Student: The target is an HxlR family transcriptional regulator from Alphaproteobacteria.

Target sequence: MNVTNKTLLPECEVDLLLRKLMSKWTAHILWILLMHGEQRFGYLRKQLVYVSPKVLTDRLRMLEDEGYVVRTFVAQVPPKVSYRLSDRGAEIAKIVHQLVELAAELPDISRS

Starting minibinder: GDEEALKVVKKFKTKKELIDFIMDNMDEFFLKLEEGEGNPAYLLRKMSKKELEEMVFKWLKKEQ

The two are predicted to dock like this:
Amino acid sequence: MNVTNKTLLPECEVDLLLRKLMSKWTAHILWILLMHGEQRFGYLRKQLVYVSPKVLTDRLRMLEDEGYVVRTFVAQVPPKVSYRLSDRGAEIAKIVHQLVELAAELPDISRS
Amino acid sequence: GDEEALKVVKKFKTKKELIDFIMDNMDEFFLKLEEGEGNPAYLLRKMSKKELEEMVFKWLKKEQ
């Protein structure tokens, strides 16, 4: 039996997570979904000014693969694709929101 | 199946409707673009309505 007992080294495990969550647009996507709920792909594209559709899709697929976002294809006429936070994704997005709130409360950083 | 996908495609009356649908829903299509362009709607406008219909048809078949 070939059992993998390899755990990621502390730096490797943290680095992989941070690279995924801190990649450009990722935190912003999570935050939008927290604040506005389930959204169509087109809505996200318009809210994230200057993101290419390819980069947006890549980020959404990574978030789906990691279990933070749920993609729904609704076979209606016309069909639609939308994204929402999973429970785990909402937990991460709340941390992002706390960062936004803290940043908004900070005075002139040169004096704080 | 094919019949359901054709019914969806035939509901689009104009190129604009097809382009809007692609831009709003065909997220996986954009992974296939080599450029990583910001907004490919301009490129879609150069395609014929029939070409856009074929793209949507193929995508719907993959999505089920």
């Amino acid at each position: 039996m070939n059992v993998t007992n390899k755990t990621l080294l502390p730096e490797c495990e943290v680095d992989l997570l941070l690279r995924k969550l801190m990649s450009k647009w990722t935190a912003h996507i999570l935050w939008i979904l927290l604040m506005h709920g389930e959204q169509r792909f087109g809505y996200l594209r318009k809210q994230l000014v200057y993101v290419s559709p390819k980069v947006l899709t890549d980020r959404l697929r990574m978030l789906e693969d990691e279990g933070y976002v749920v993609r729904t294809f609704v076979a209606q006429v016309p069909p639609k694709v939308s994204y929402r936070l999973s429970d785990r994704g909402a937990e991460i997005a709340k941390i992002v929101h706390q960062l936004v709130e803290l940043a908004a409360e900070l005075p002139d950083i040169s004096r704080s | 199946g094919d019949e359901e996908a054709l019914k969806v495609v035939k509901k689009f009356k104009t190129k604009k409707e097809l382009i809007d649908f692609i831009m709003d829903n065909m997220d996986e299509f954009f992974l296939k673009l080599e450029e990583g362009e910001g907004n490919p709607a301009y490129l879609l406008r150069k395609m014929s309505k029939k070409e856009l219909e074929e793209m949507v048809f193929k995508w719907l078949k993959k999505e089920q």

All structures and binding outcomes here are computer predictions, not measurements.

What does the first trial, with binder replacements F21E, F30H and Q64N, do?

Tutor: It is predicted to impair binding severely. Binder F21 rests against target P78 and P79, and binder F30 against target F41 and P53, while Q64 has no stable partner. The variant cannot be placed reliably, so its contacts are unknown. Polar side chains probably suit those nonpolar patches poorly.

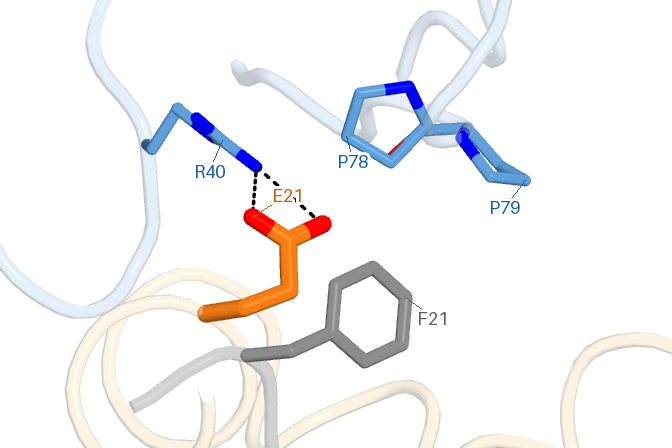
Binder F21E near target R40, P78 and P79, with the old side chain gray, the new one orange and target residues blue. These views use one predicted model apiece and draw its polar contacts as dashes; the text follows the consensus of the predictions, so the two can differ.

Student: What about D24E, E28R and L31S?

Tutor: That ranks far lower, with no dependable pose. In the parent sequence, D24 forms a backbone hydrogen bond with target G42, E28 pairs with target R61, and L31 lies against target T57 and D58. Arginine at 28 could turn attraction into repulsion, though the three effects cannot be separated.

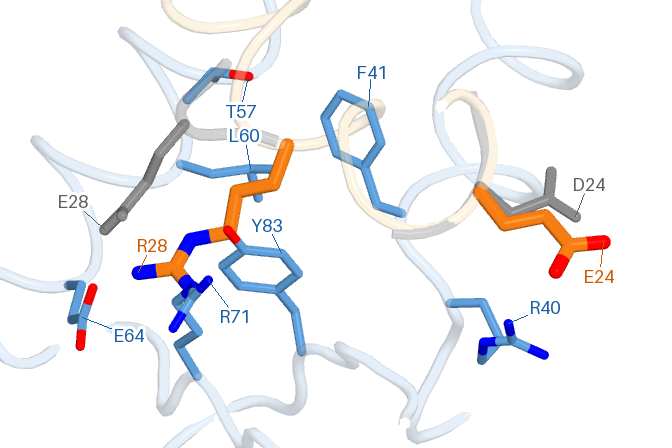
Binder D24E and E28R overlaid on the earlier pose, with target residues including R40, F41 and R71.

Student: And F21H, D27E and L60Q?

Tutor: A large predicted loss, and the placement is uncertain. Binder D27 forms a salt bridge with target R71 and hydrogen bonds with target T57 and Y83. Glutamate keeps the charge but may be too long for that network. The other replacements put polar groups where binder F21 and L60 meet target P79.

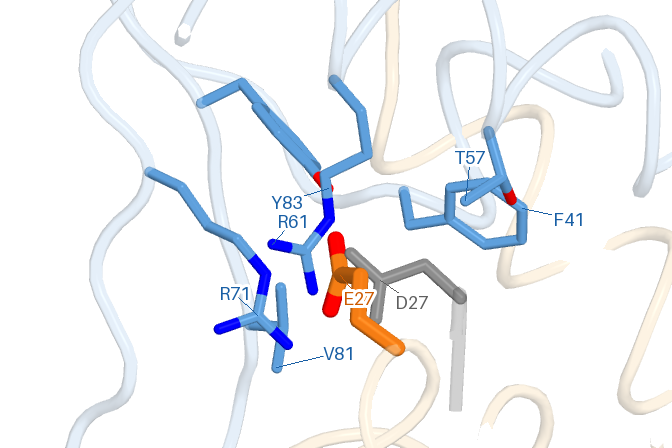
Binder D27E overlaid on the earlier pose, near target T57, R61, R71 and Y83.

Student: How do F30S, E37L and E63I fare?

Tutor: They score far below the parent sequence, without a trustworthy pose. Serine lacks the ring that binder F30 lays on target F41 and P53, and isoleucine cannot reproduce binder E63's salt bridge with target R71. Binder E37 has no regular contact to lose.

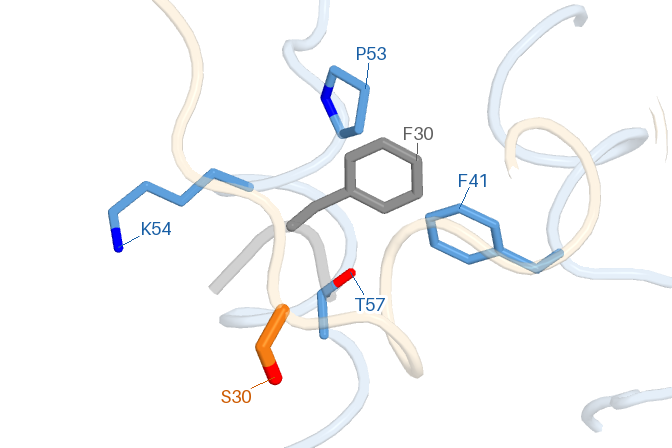
Binder F30S overlaid on the earlier pose, near target F41, P53, K54 and T57.

Student: Next are F30L, G38K and L60W.

Tutor: This variant ranks lower, and its position is unresolved. Binder 30 and 60 stay hydrophobic, so shape may matter: leucine lacks a flat ring, and tryptophan could crowd target F73 and P79. Binder G38, in a loop, has no consistent partner.

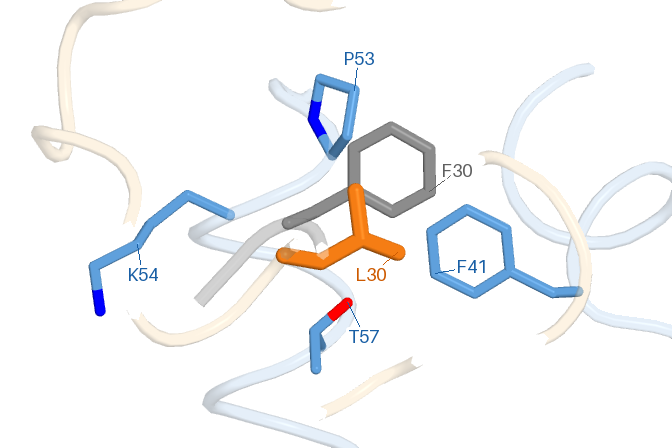
Binder F30L beside target F41, P53, K54 and T57.

Student: What happens with E35D and A41E?

Tutor: They are predicted to impair binding. Neither binder residue touches the target consistently in the parent sequence, and the variant has no reliable pose, so the contacts leave this unexplained.

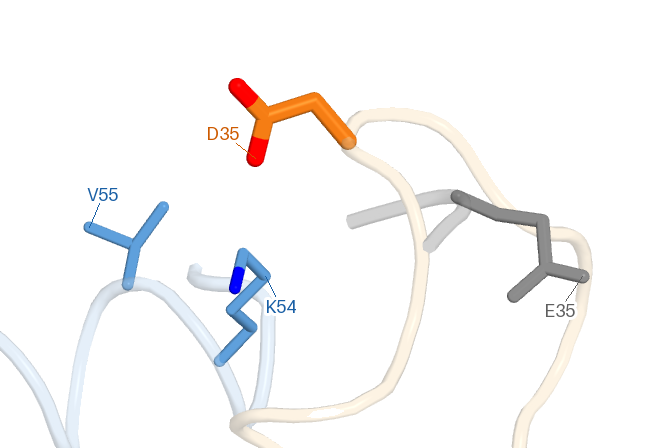
Binder E35D overlaid on the earlier pose, near target K54 and V55.

Student: And F30W with E63I?

Tutor: The predicted loss is large, with no clear placement. Tryptophan keeps an aromatic ring at binder 30 but may fit poorly against target F41 and P53. Binder 63 again gives up the charge that pairs with target R71, so either replacement could be responsible.

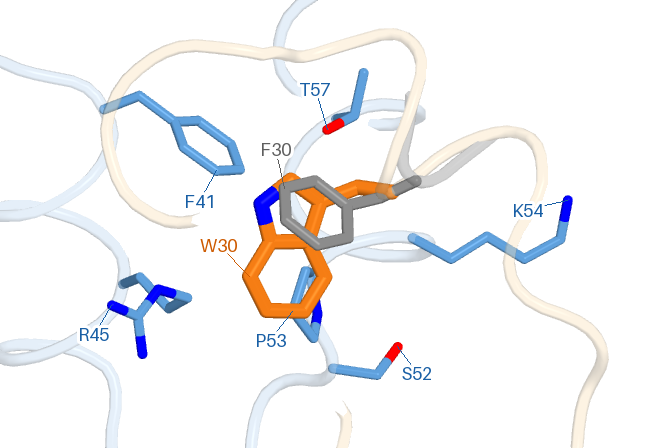
Binder F30W overlaid on the earlier pose, with target residues including F41, P53 and T57.

Student: What about F21K, F30H and E63F?

Tutor: These rank far lower, and no convincing complex emerges. Both of the binder's proline-facing phenylalanines become polar. A new ring at binder 63 might suit target F73, but it cannot form the salt bridge to target R71.

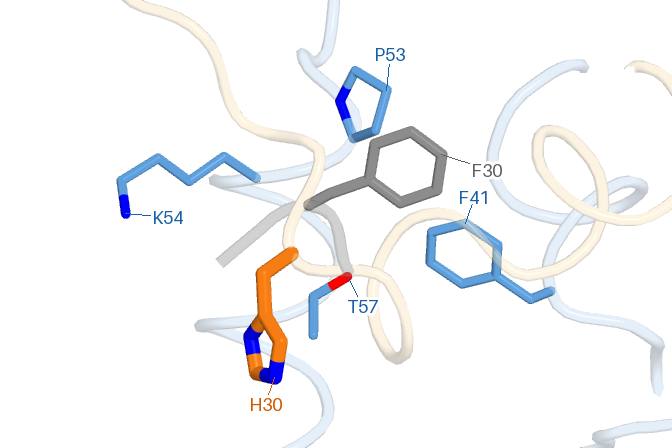
Binder F30H overlaid on the earlier pose, near target F41, P53, K54 and T57.

Student: How about F21L, D24I and L33E?

Tutor: The variant scores far below the parent sequence and has no settled pose. Leucine may cover target P78 and P79 less well than phenylalanine, and branched isoleucine could disturb binder 24's close approach to target G42. Binder L33 only grazes target K54.

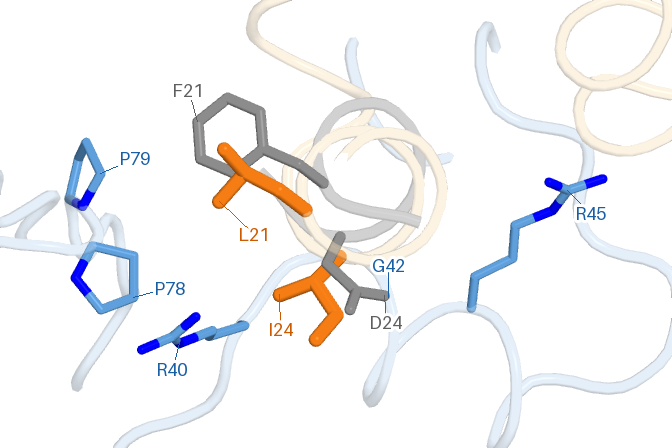
Binder D24I and F21L near target R40, G42, R45, P78 and P79.

Student: Then D27E, E37S and L60S?

Tutor: A predicted loss, again with uncertain placement. The longer acid at binder 27 may misalign with target R71 and Y83, while serine at binder 60 offers little surface to target F73 and P79. Both D27E variants also change L60, so neither position can be singled out.

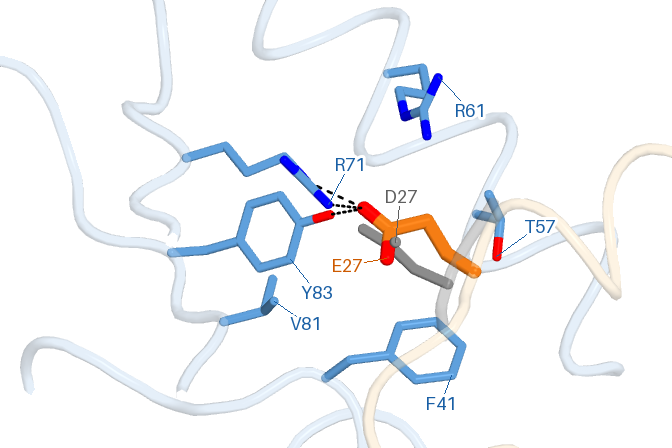
Binder D27E among target F41, T57, R61, R71, V81 and Y83.

Student: What do F30S, L31N and E63H do?

Tutor: They are predicted to impair binding heavily, leaving no reliable pose. Neighbouring binder residues 30 and 31 lose hydrophobic side chains that meet target F41, P53 and T57. Histidine at binder 63 also lacks the negative charge that complements target R71.

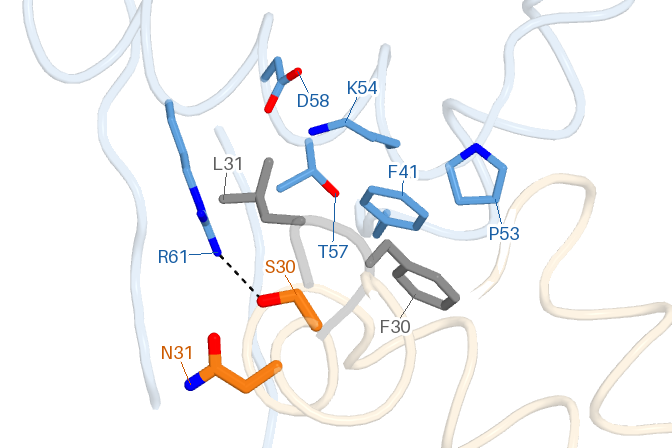
Binder F30S and L31N near target F41, P53, K54, T57, D58 and R61.

Student: And K11Q, D27L and Q64L?

Tutor: This ranks far lower, and its contacts cannot be read with confidence. Binder K11 leans on target V77, but D27L is the likelier problem: leucine is similar in shape to aspartate, yet its side chain cannot bond with target R71 or Y83.

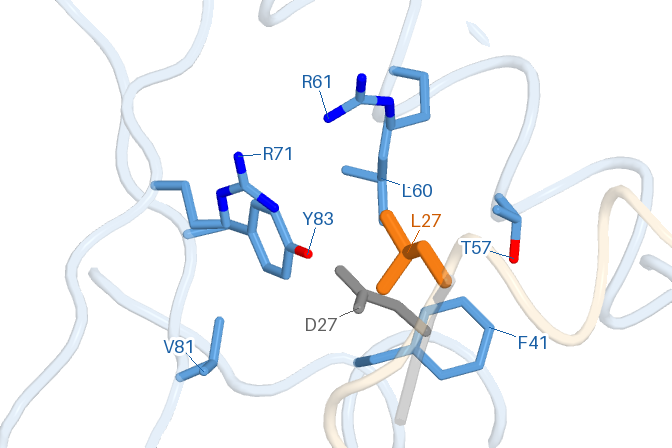
Binder D27L with target residues including T57, R61, R71 and Y83.

Student: What about K11S, M23I and E37D?

Tutor: It scores below the parent sequence, with its pose in doubt. Binder K11 and M23 lie against target V77 and R45, respectively. Shorter side chains might not reach as well, though that is a tentative explanation.

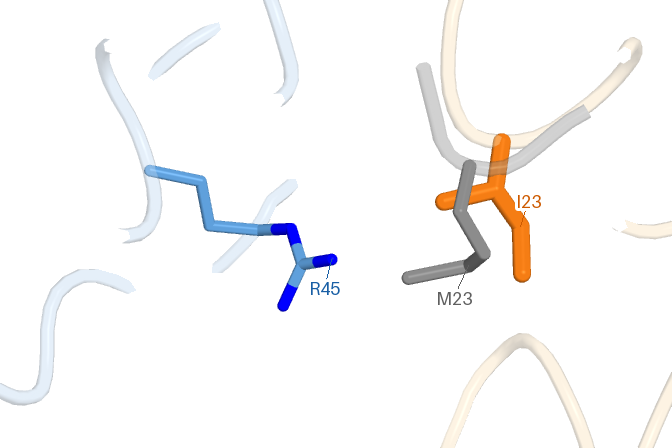
Binder M23I beside target R45.

Student: How do E35D, G38L and K58E fare?

Tutor: They are predicted to improve binding, and this becomes the parent sequence. Two binder loop positions without stable partners now engage: D35 forms a salt bridge with target K54, and L38 rests on target S52. The backbone hydrogen bond to target K54 moves from binder L31 to L33, while binder 58 still has no steady contact. The loop's added grip plausibly helps, but E35D also appeared in a lower-ranking variant, so it is no guarantee.

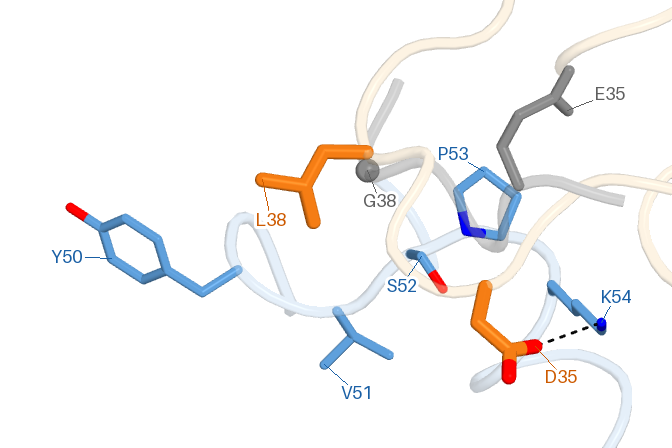
Binder G38L and E35D near target Y50, V51, S52, P53 and K54.

Student: On that parent sequence, what do K11T, E28L and F30W do?

Tutor: They bring a large predicted loss. Binder T11 still meets target V77, but L28 loses the salt bridge to target R61, and W30 no longer holds against target F41 and P53. Binder M23 also lets go of target R45. New contacts, including binder F12 with target P78 and binder L38 with target Y50, apparently do not compensate.

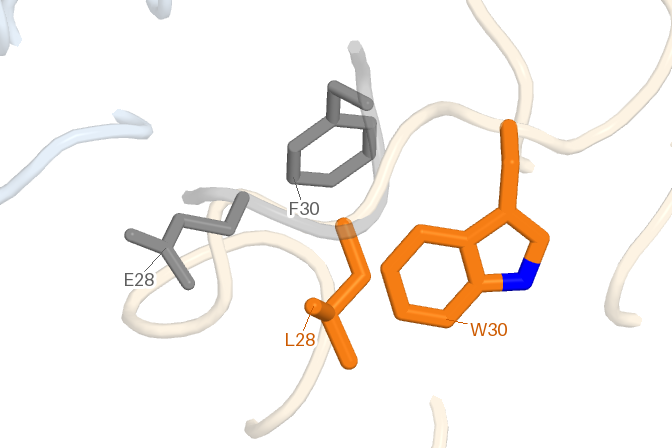
Binder E28L and F30W, with the old binder overlaid on the new pose and no target residue near enough to draw.

Student: And K11T, L31A and A41E?

Tutor: This ranks higher and becomes the parent sequence. Binder T11 keeps the contact with target V77, and E41 gains a salt bridge with target R45. Binder A31 only brushes the target where leucine pressed on T57 and D58, while binder F30 now reaches target T57 and binder F12 meets target P78.

There are apparent costs: binder M23 leaves target R45, binder D24 loses its backbone bond to target G42, and binder D35 sits near the like-charged target D58. The new salt bridge may outweigh these, but no replacement is isolated. E35D and A41E, a predicted loss on the starting design, now coexist in the leader, which suggests that context matters.

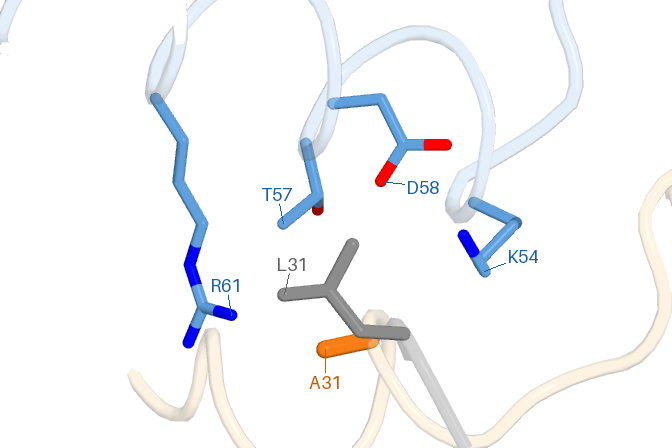
Binder L31A near target K54, T57, D58 and R61.

Student: What about E34D and D35E?

Tutor: A predicted gain, so both are kept. Binder 34 barely reaches target K54 either way. Binder 35, back to its original glutamate, retains a backbone hydrogen bond to target S52 and now lies against target K54 and V55. That extra reach may help, although the acid stays close to target D58.

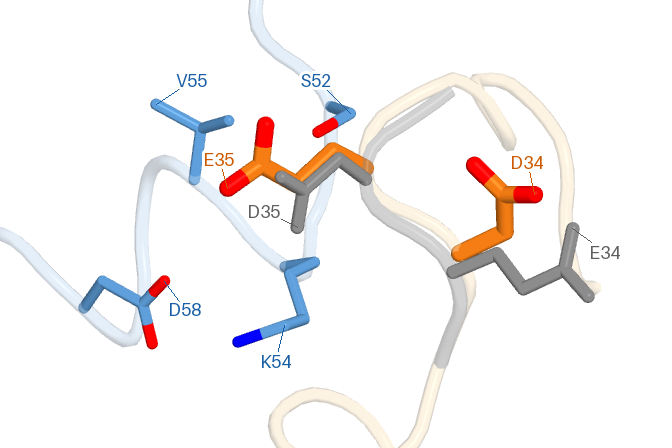
Binder D35E and E34D near target S52, K54, V55 and D58.

Student: Which design is best overall?

Tutor: That last one, which ranks far above the start and has a confidently predicted interface. It carries K11T, L31A, E34D, G38L, A41E and K58E.

Final sequence: GDEEALKVVKTFKTKKELIDFIMDNMDEFFAKLDEGELNPEYLLRKMSKKELEEMVFEWLKKEQ

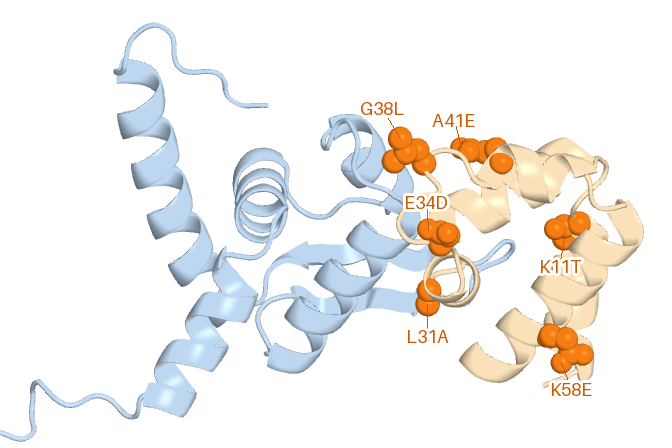
The final complex, with the target pale blue, the binder pale orange and side chains that differ from the start as orange spheres.

Student: So what does this target want from a binder?

Tutor: The predictions favor hydrophobic cover on its nonpolar patches. Binder F30 covers target F41 and P53; binder V8, F12, F21 and L60 gather around target P78 and P79; and binder W59 meets target F73 and V81.

They also favor acids facing the target's arginines. In the final model, binder D27 pairs with target R61 and R71, binder E63 with target R71, and binder E41 with target R45. Binder D24 and N25 add hydrogen bonds to target G42 and R40. Binder loop residues E35 and L38 supply enough length to rest on the target between S52 and V55, while binder 11 and 31 can accommodate smaller side chains.

The predictions argue against replacing binder F21, D24, D27, E28, F30, L60 or E63, even with similar residues where those are tried. Every variant doing so ranks lower, though always with other replacements alongside. They favor keeping that core and adding contacts around its edge.